User: The target is the tail-completion protein from an unclassified Caudoviricetes virus, possibly just one domain of it.

Target sequence: MSITSNVQVFELMKSHKIDINDLPFTIQYLQLDYGKGLVAMGVDEDSWVTKTLIRRDQLKSTEVSPFMIDWSVGGQEYYEWVRINKPVTLTVGQLERIQMSIDAAIDAEVQISDSGDHGRYDPEESEWFVNLKESSQFITTYTELR

Starting binder sequence: MSAREIYREAAKIANLILKILAKGKVTPEDREELHEAVDVIKDYMESGGDDSGFDAEPVKAIIEVAEEILEENQ

In silico complex, binder last:
Amino acid sequence: MSITSNVQVFELMKSHKIDINDLPFTIQYLQLDYGKGLVAMGVDEDSWVTKTLIRRDQLKSTEVSPFMIDWSVGGQEYYEWVRINKPVTLTVGQLERIQMSIDAAIDAEVQISDSGDHGRYDPEESEWFVNLKESSQFITTYTELR
Amino acid sequence: MSAREIYREAAKIANLILKILAKGKVTPEDREELHEAVDVIKDYMESGGDDSGFDAEPVKAIIEVAEEILEENQ
Repeated sequence: MSITSNVQVFELMKSHKIDINDLPFTIQYLQLDYGKGLVAMGVDEDSWVTKTLIRRDQLKSTEVSPFMIDWSVGGQEYYEWVRINKPVTLTVGQLERIQMSIDAAIDAEVQISDSGDHGRYDPEESEWFVNLKESSQFITTYTELR
Repeated sequence: MSAREIYREAAKIANLILKILAKGKVTPEDREELHEAVDVIKDYMESGGDDSGFDAEPVKAIIEVAEEILEENQ
């Protein structure tokens, strides 16, 4: 199994609107089989259960290869695979705290420029400073749309 | 370390977090880099380098977010 196969499976799940965290049982094993589709196996109330997440007839020819004989991950490798590929999300409160840190750095540079203590200094000439301002604006825009 | 330098280090953490958000995932390399950046700034804050009276709230805020990300993505 390759790293590319792992990324492909997460993209398959995303494009088919499958959130692995919304399943009614604890997944222990995940398999992509060209003939069966994407299948999850795990434990529900101490019983081993199997659920087809994506049927083979729901897969496009571009989403699986007939040369992909078998892909699977289970046991400890499954938990590592989920951890590595878990989507990252941030709350509005986390984004606001990130913005607070960015704005403090921006304000500090402006105060130095205004003070004249370091001679002539224009923070706008710094790509670093401009990127910080863009990041702060990104957070403002992003939080306003949510 | 001056207030300016502290805020610059805190902004590095913020940039790391925003890059992670843009990628949509946390890699082992991202965790290592973020953990190291947090350790550096926490060591500075613990050594009592606060004789300037600078506002520590923005620095504490980014440390908290970074630690939340690290705990969630172990």

Reply: All structures and binding effects here are computed predictions that only experiments could confirm.

User: How would you describe the impact of L21F with V65I on binding?

Reply: Negative, most likely. In the binder's first helix, Leu21 rests on the target's Leu90, and Phe21 also reaches Leu95, Phe138 and Tyr142. In its third helix, Ile65 keeps Val65's contacts with the target's Gln94 and Ile98 but drops Arg97, while binder Ile69 leaves Leu90. Those losses may outweigh the gains, but this trial cannot separate the mutations.

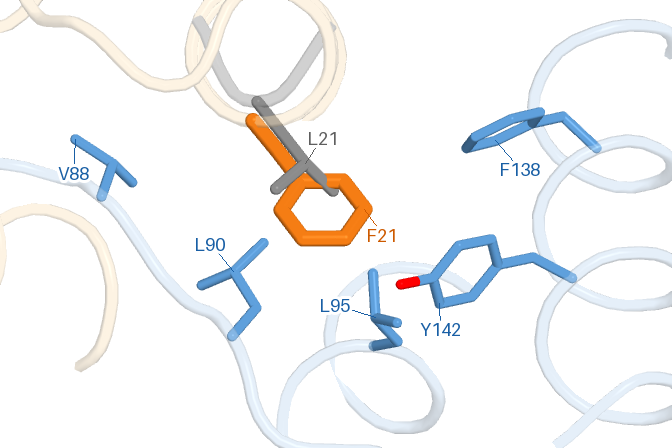
L21F near target Leu90, Leu95, Phe138 and Tyr142, with the old binder laid onto the new pose, the old side chain gray, the new one orange and target residues blue. In every panel, a dashed line is a polar contact in that particular model; the text follows the consensus of the predictions, so the two can differ.

User: Claim: the I17W variant binds better than the parent sequence. Agree or disagree?

Reply: Disagree; it is predicted to bind worse. Ile17, in the first helix, sits against the target's Ile98, whereas Trp17 only grazes Ile98 and Leu90. The binder shifts, and its Arg4 loses its packing against target Glu109. The large ring probably fits this spot poorly.

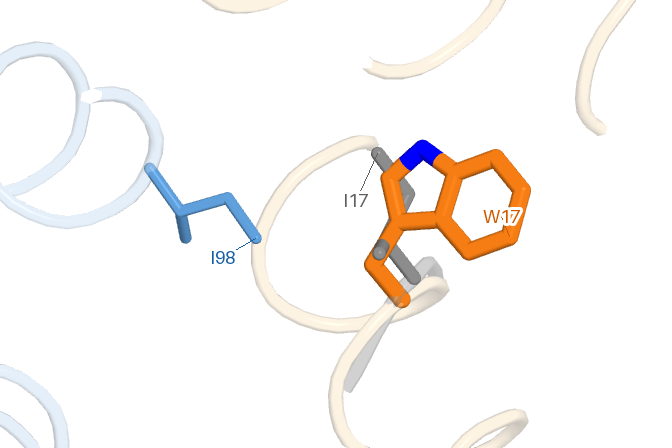
I17W beside target Ile98, with the old binder laid onto the new pose.

User: Summarise the binding consequence of N15I with I17Y.

Reply: Reduced binding is predicted. Binder Asn15 only brushes the target's Trp128, Leu132 and Ser135, while Ile15 settles against Trp128, and Tyr17 retains Ile98. However, the pose moves. Binder Ala11 trades Leu132 for Trp128, Leu18 leaves Ile98, and Arg4 loses its packing on Glu109. A ring at 17 may again be disruptive, though Ile15 could contribute.

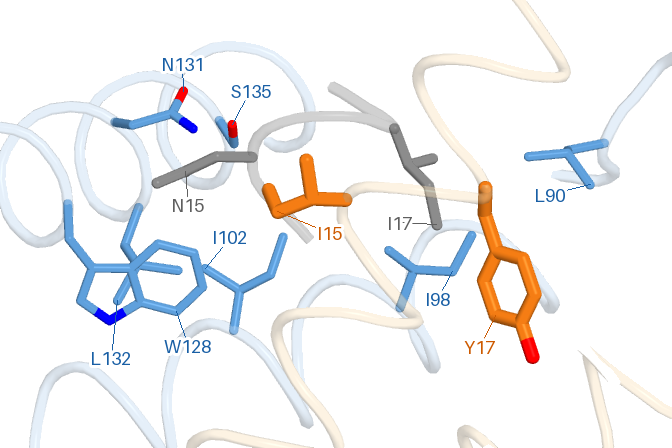
N15I and I17Y with target residues including Ile98, Trp128, Leu132 and Ser135.

User: Could I20K with E64D cost the binder some of its grip?

Reply: No, the predicted grip stays about the same. Lys20 gives up Ile20's hydrophobic contact with the target's Val88, and the shorter Asp64 hardly reaches the target's Arg97, Glu64's salt bridge partner. As the binder shifts, its Ile17 replaces Leu21 against Leu90. Neither Ile20 nor the salt bridge seems essential, and the parent sequence stays.

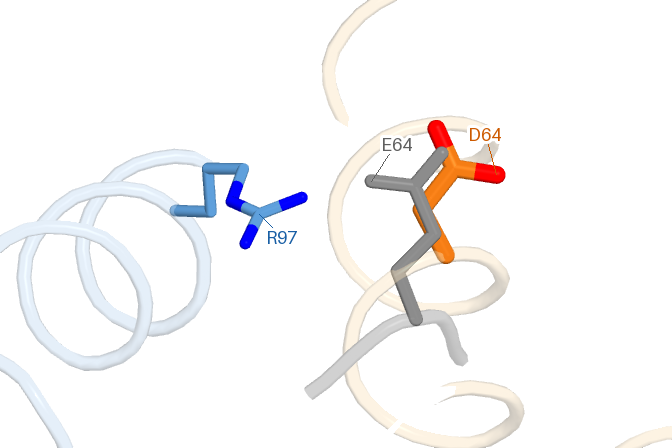
E64D next to target Arg97.

User: Does R8Y with I17F improve binding?

Reply: No, it is predicted to make binding far worse. In the parent sequence, Arg8 forms a salt bridge with the target's Glu109 and lies against Trp128, while Ile17 meets Ile98. The variant has no reliable pose, so its contacts cannot be read. Losing the positive charge and adding bulk at 17 are both plausible causes.

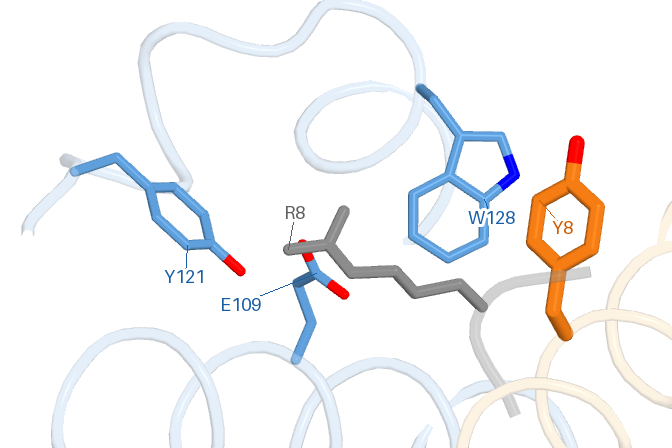
R8Y with target Glu109, Tyr121 and Trp128.

User: How would you describe the impact of A11E with E68D?

Reply: Negative, most likely. Binder Ala11 touches the target's Leu132; Glu11 keeps that contact and adds packing and a hydrogen bond with Trp128. Asp68 preserves Glu68's hydrogen bond to target Gln94, though binder Arg4 loses its packing on Glu109. Placing a charge against hydrophobic side chains may cost more than the new bond returns.

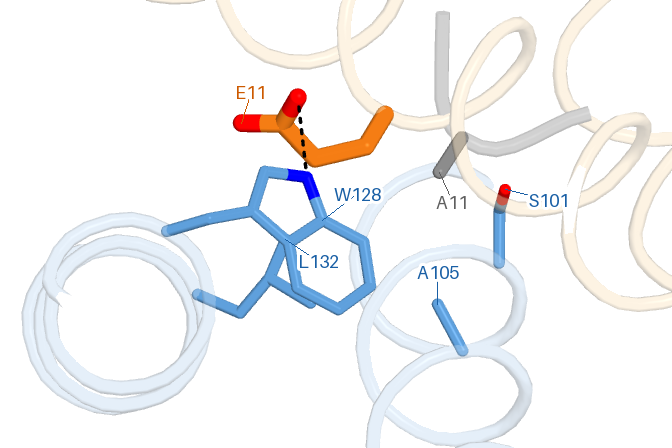
A11E among target Ser101, Ala105, Trp128 and Leu132.

User: Claim: R4Y with Y7T makes a better binder than the parent sequence. Agree or disagree?

Reply: Agree, it is predicted to bind better. At the start of the first helix, Tyr4 replaces Arg4's salt bridge to the target's Glu109 with a hydrogen bond, still packs against Glu109 and Ile112, and adds Ala108. The smaller Thr7 gives up Tyr7's contact with Ala108 but keeps Ala104 and Ala105. Binder Ala11 moves from Leu132 to Trp128, joined by Lys12.

Moving the ring one helical turn may suit this alanine-rich surface, though the credit belongs to the pair. This becomes the parent sequence.

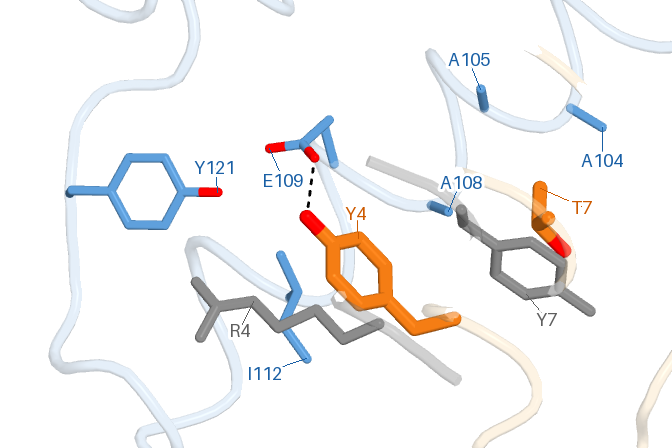
R4Y and Y7T with target residues including Ala104, Ala105, Ala108, Glu109 and Ile112.

User: Summarise the binding consequence of A11E alone on this parent sequence.

Reply: Greatly reduced binding is predicted. Where Ala11 rests on the target's Trp128, Glu11 hydrogen bonds to it and presses against Ala105 and Leu132. Binder Lys12 loses Trp128, and Tyr4 loses its packing on Glu109. Both Glu11 variants suggest that this snug, nonpolar site tolerates a long, charged side chain poorly.

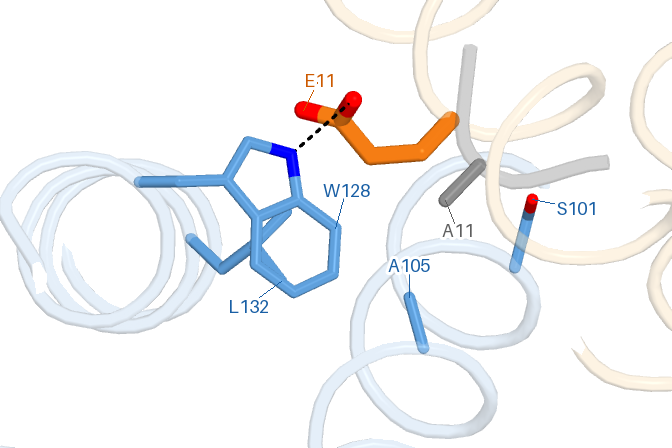
A11E with target Ser101, Ala105, Trp128 and Leu132.

User: Could T7I with I17F cost the binder some of its grip?

Reply: Yes, the predicted grip loosens greatly. Ile7 covers the target's Ala104 and Ala105 as Thr7 does, and Phe17 still meets Ile98. Binder Phe54 gains Ala108 and Gln111, and Ala11 gains a backbone hydrogen bond to Ser101, but Leu18 loses Ile98. The ring at 17 may displace its neighbour, although the contacts do not explain so large a drop.

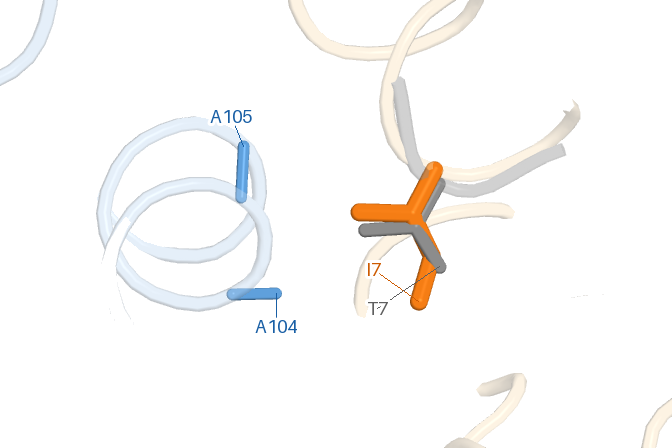
T7I beside target Ala104 and Ala105, with the old binder laid onto the new pose.

User: Does K23I improve binding?

Reply: No, it is predicted to be roughly neutral. Neither Lys23 nor Ile23, near the end of the first helix, makes lasting contact with the target, so the added hydrophobic group probably has nothing to bury against. The mutation is not kept.

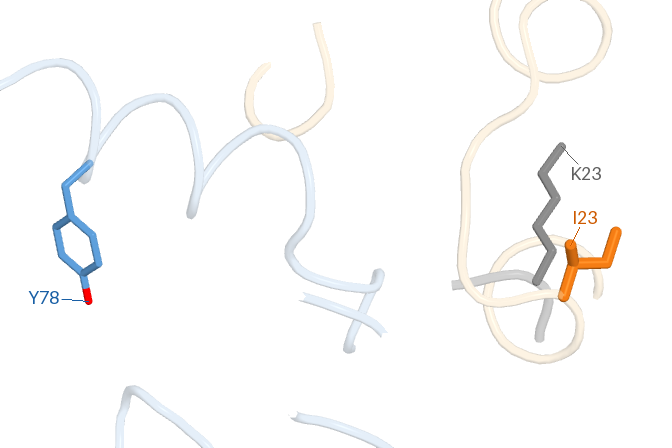
K23I with target Tyr78.

User: How would you describe the impact of I17F with I62V?

Reply: Negative, most likely. Phe17 keeps the target's Ile98, but in the third helix the shorter Val62 holds only Ser101, where Ile62 also reaches Ile98. Binder Leu18 leaves Ile98 too, and Ile20 leaves Val88, though Ala11 gains a backbone hydrogen bond to Ser101. Thinner packing around Ile98 could explain the decline, with either mutation contributing.

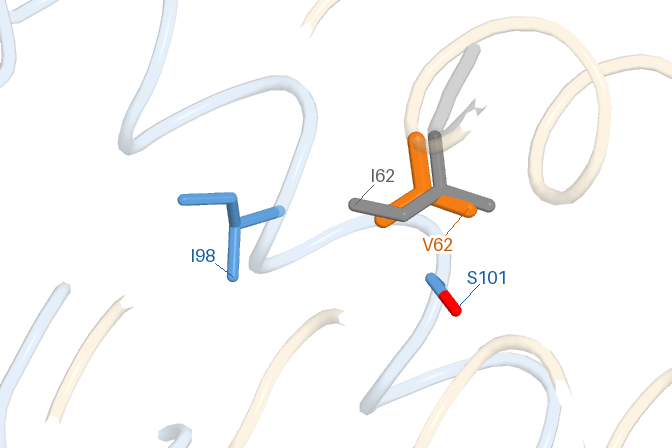
I62V near target Ile98 and Ser101.

User: Claim: L18W with V65Q beats the parent sequence. Agree or disagree?

Reply: Disagree; it is predicted to bind far worse. In the parent sequence, Leu18 nestles against the target's Ile98, Phe138 and Ile139, and Val65 against Gln94, Arg97 and Ile98. No dependable pose emerges for the variant. Tryptophan may be too large for this hydrophobic centre, glutamine too polar, or both.

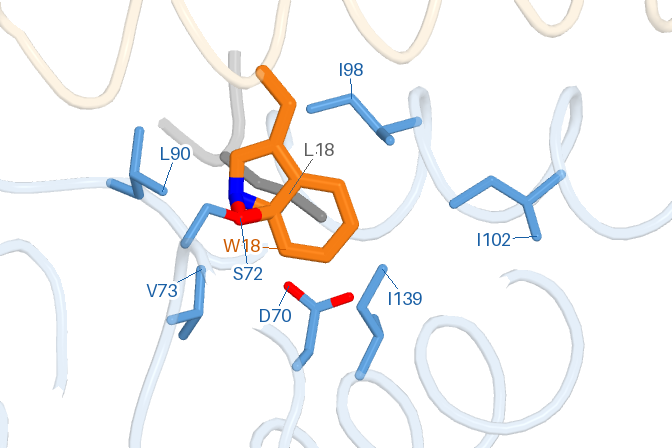
L18W with target residues including Leu90, Ile98, Ile102 and Ile139.

User: Summarise the binding consequence of L21F alone.

Reply: Enhanced binding is predicted. Leu21 packs only against the target's Leu90, while Phe21 also reaches Thr89, Phe138 and Tyr142, and binder Ile17 gains Leu90. The ring appears to fill a partly aromatic pocket that leucine leaves open. That casts suspicion on V65I in the first trial, although the parent sequence also differs now. L21F is carried forward.

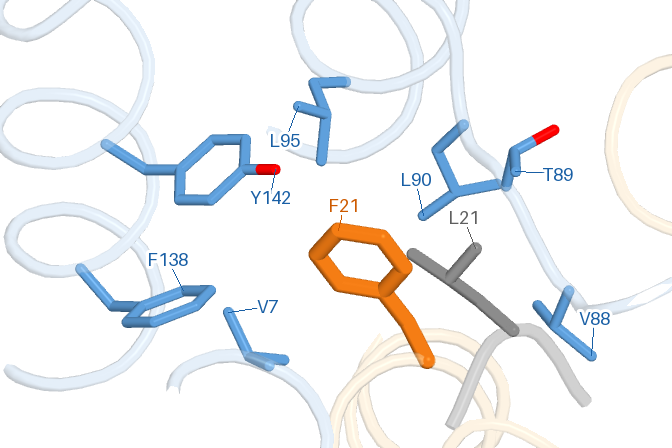
L21F among target residues including Thr89, Leu90, Phe138 and Tyr142.

User: Could I20W cost the binder some of its grip?

Reply: No, the predicted grip stays much as before. Ile20 leans on the target's Val88, which Trp20 merely skims. As with lysine here, weakening that contact seems to matter little, suggesting a tolerant position at the rim. Ile20 stays.

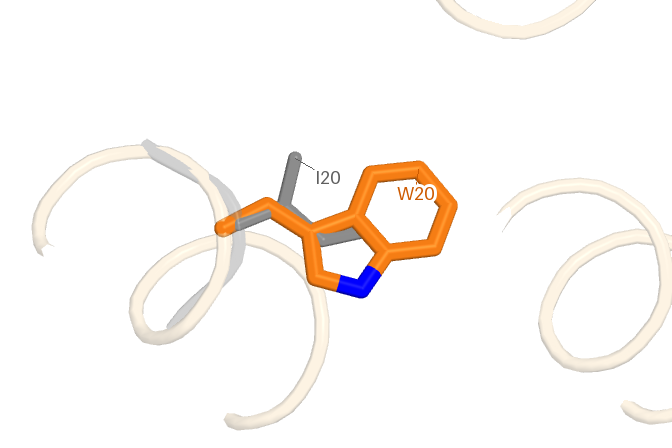
I20W, with the old binder laid onto the new pose and no target residue close enough to draw.

User: Does E71D improve binding?

Reply: No, it is expected to be roughly neutral. The mutation shortens a side chain late in the third helix while keeping its charge, and neither version has a steady partner on the target. The parent sequence is unchanged.

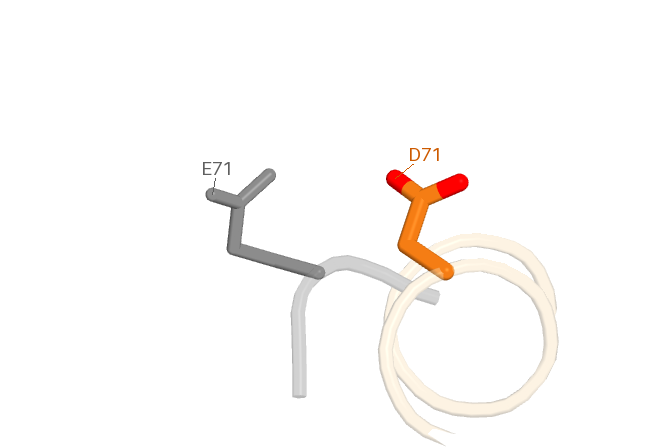
E71D, with no target residue close enough to draw.

User: How would you describe the impact of I62T?

Reply: Negligible, most likely. Ile62 packs against the target's Ile98 and Ser101, whereas Thr62 hydrogen bonds to Ser101 through its hydroxyl. Binder Ala14 gains Ile98, Phe21 gains Leu95, and Pro58 gains a backbone hydrogen bond to Ser101. These may offset the lost packing, and the mutation is not kept.

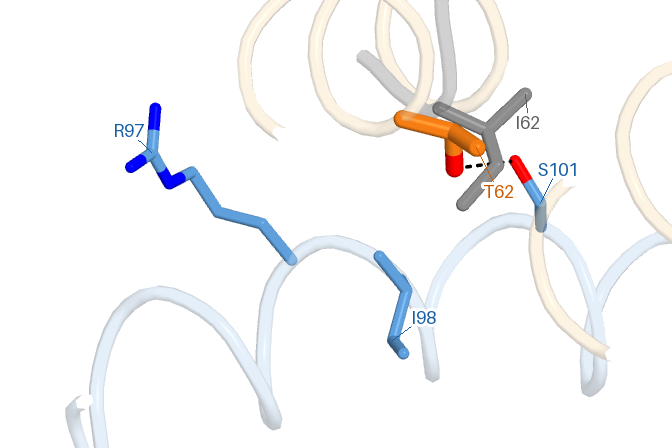
I62T with target Arg97, Ile98 and Ser101.

User: Claim: V26M with Q74N makes a better binder than the parent sequence. Agree or disagree?

Reply: Agree, it is predicted to bind better. In the loop after the first helix, Val26 rests on the target's Val88, while Met26 only grazes Val88 and Ile84. At the binder's C-terminus, Gln74 has no steady partner and Asn74 just brushes the target's Arg83. Such faint contacts do not explain the gain or show which mutation matters. Both are kept.

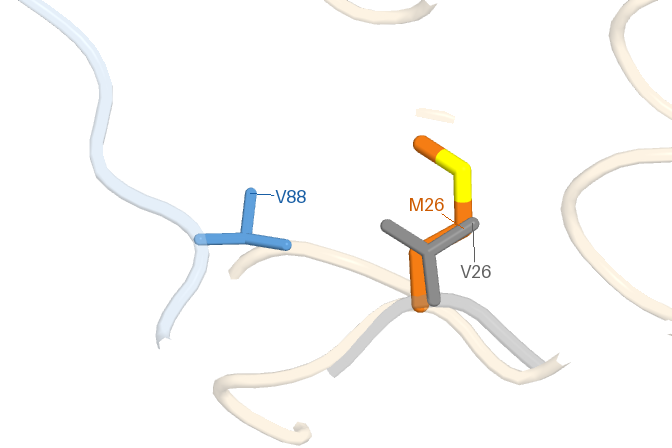
V26M beside target Val88.

User: Which design is best overall, and what does this target want from a binder?

Reply: The best combines R4Y, Y7T, L21F, V26M and Q74N. It has a confidently modelled interface and is predicted to bind far better than the starting binder.

Final sequence: MSAYEITREAAKIANLILKIFAKGKMTPEDREELHEAVDVIKDYMESGGDDSGFDAEPVKAIIEVAEEILEENN

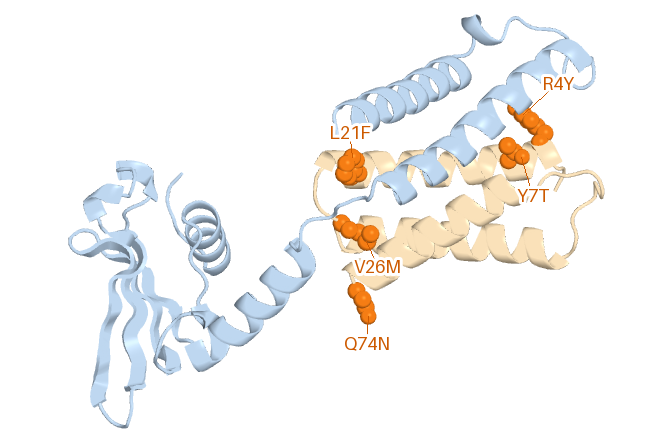
The whole final complex, with the target pale blue, the binder pale orange and side chains that differ from the start as orange spheres.

The predictions favor a hydrophobic centre, with binder Ile17, Leu18, Ile62 and Val65 around the target's Ile98, and an aromatic Phe21 reaching Leu90, Phe138 and Tyr142. Further along, they favor Tyr4 against the target's Ala108, Glu109 and Ile112, paired with a small Thr7 over Ala104 and Ala105. Beside the target's Trp128, they favor a small, nonpolar Ala11 and retain Arg8, which also pairs with Glu109.

Binder Glu64 and Glu68 supply polar contacts to the target's Arg97 and Gln94, though the Glu64 salt bridge appears dispensable. Binder positions 20, 23 and 71 tolerate the changes tried, and 62 accepts threonine. Met26 with Asn74 is favored for unclear reasons.

The predictions argue against glutamate at binder position 11 and aromatic rings at 17. They also discourage R8Y, L18W and changes at 65, although those appear only alongside other mutations.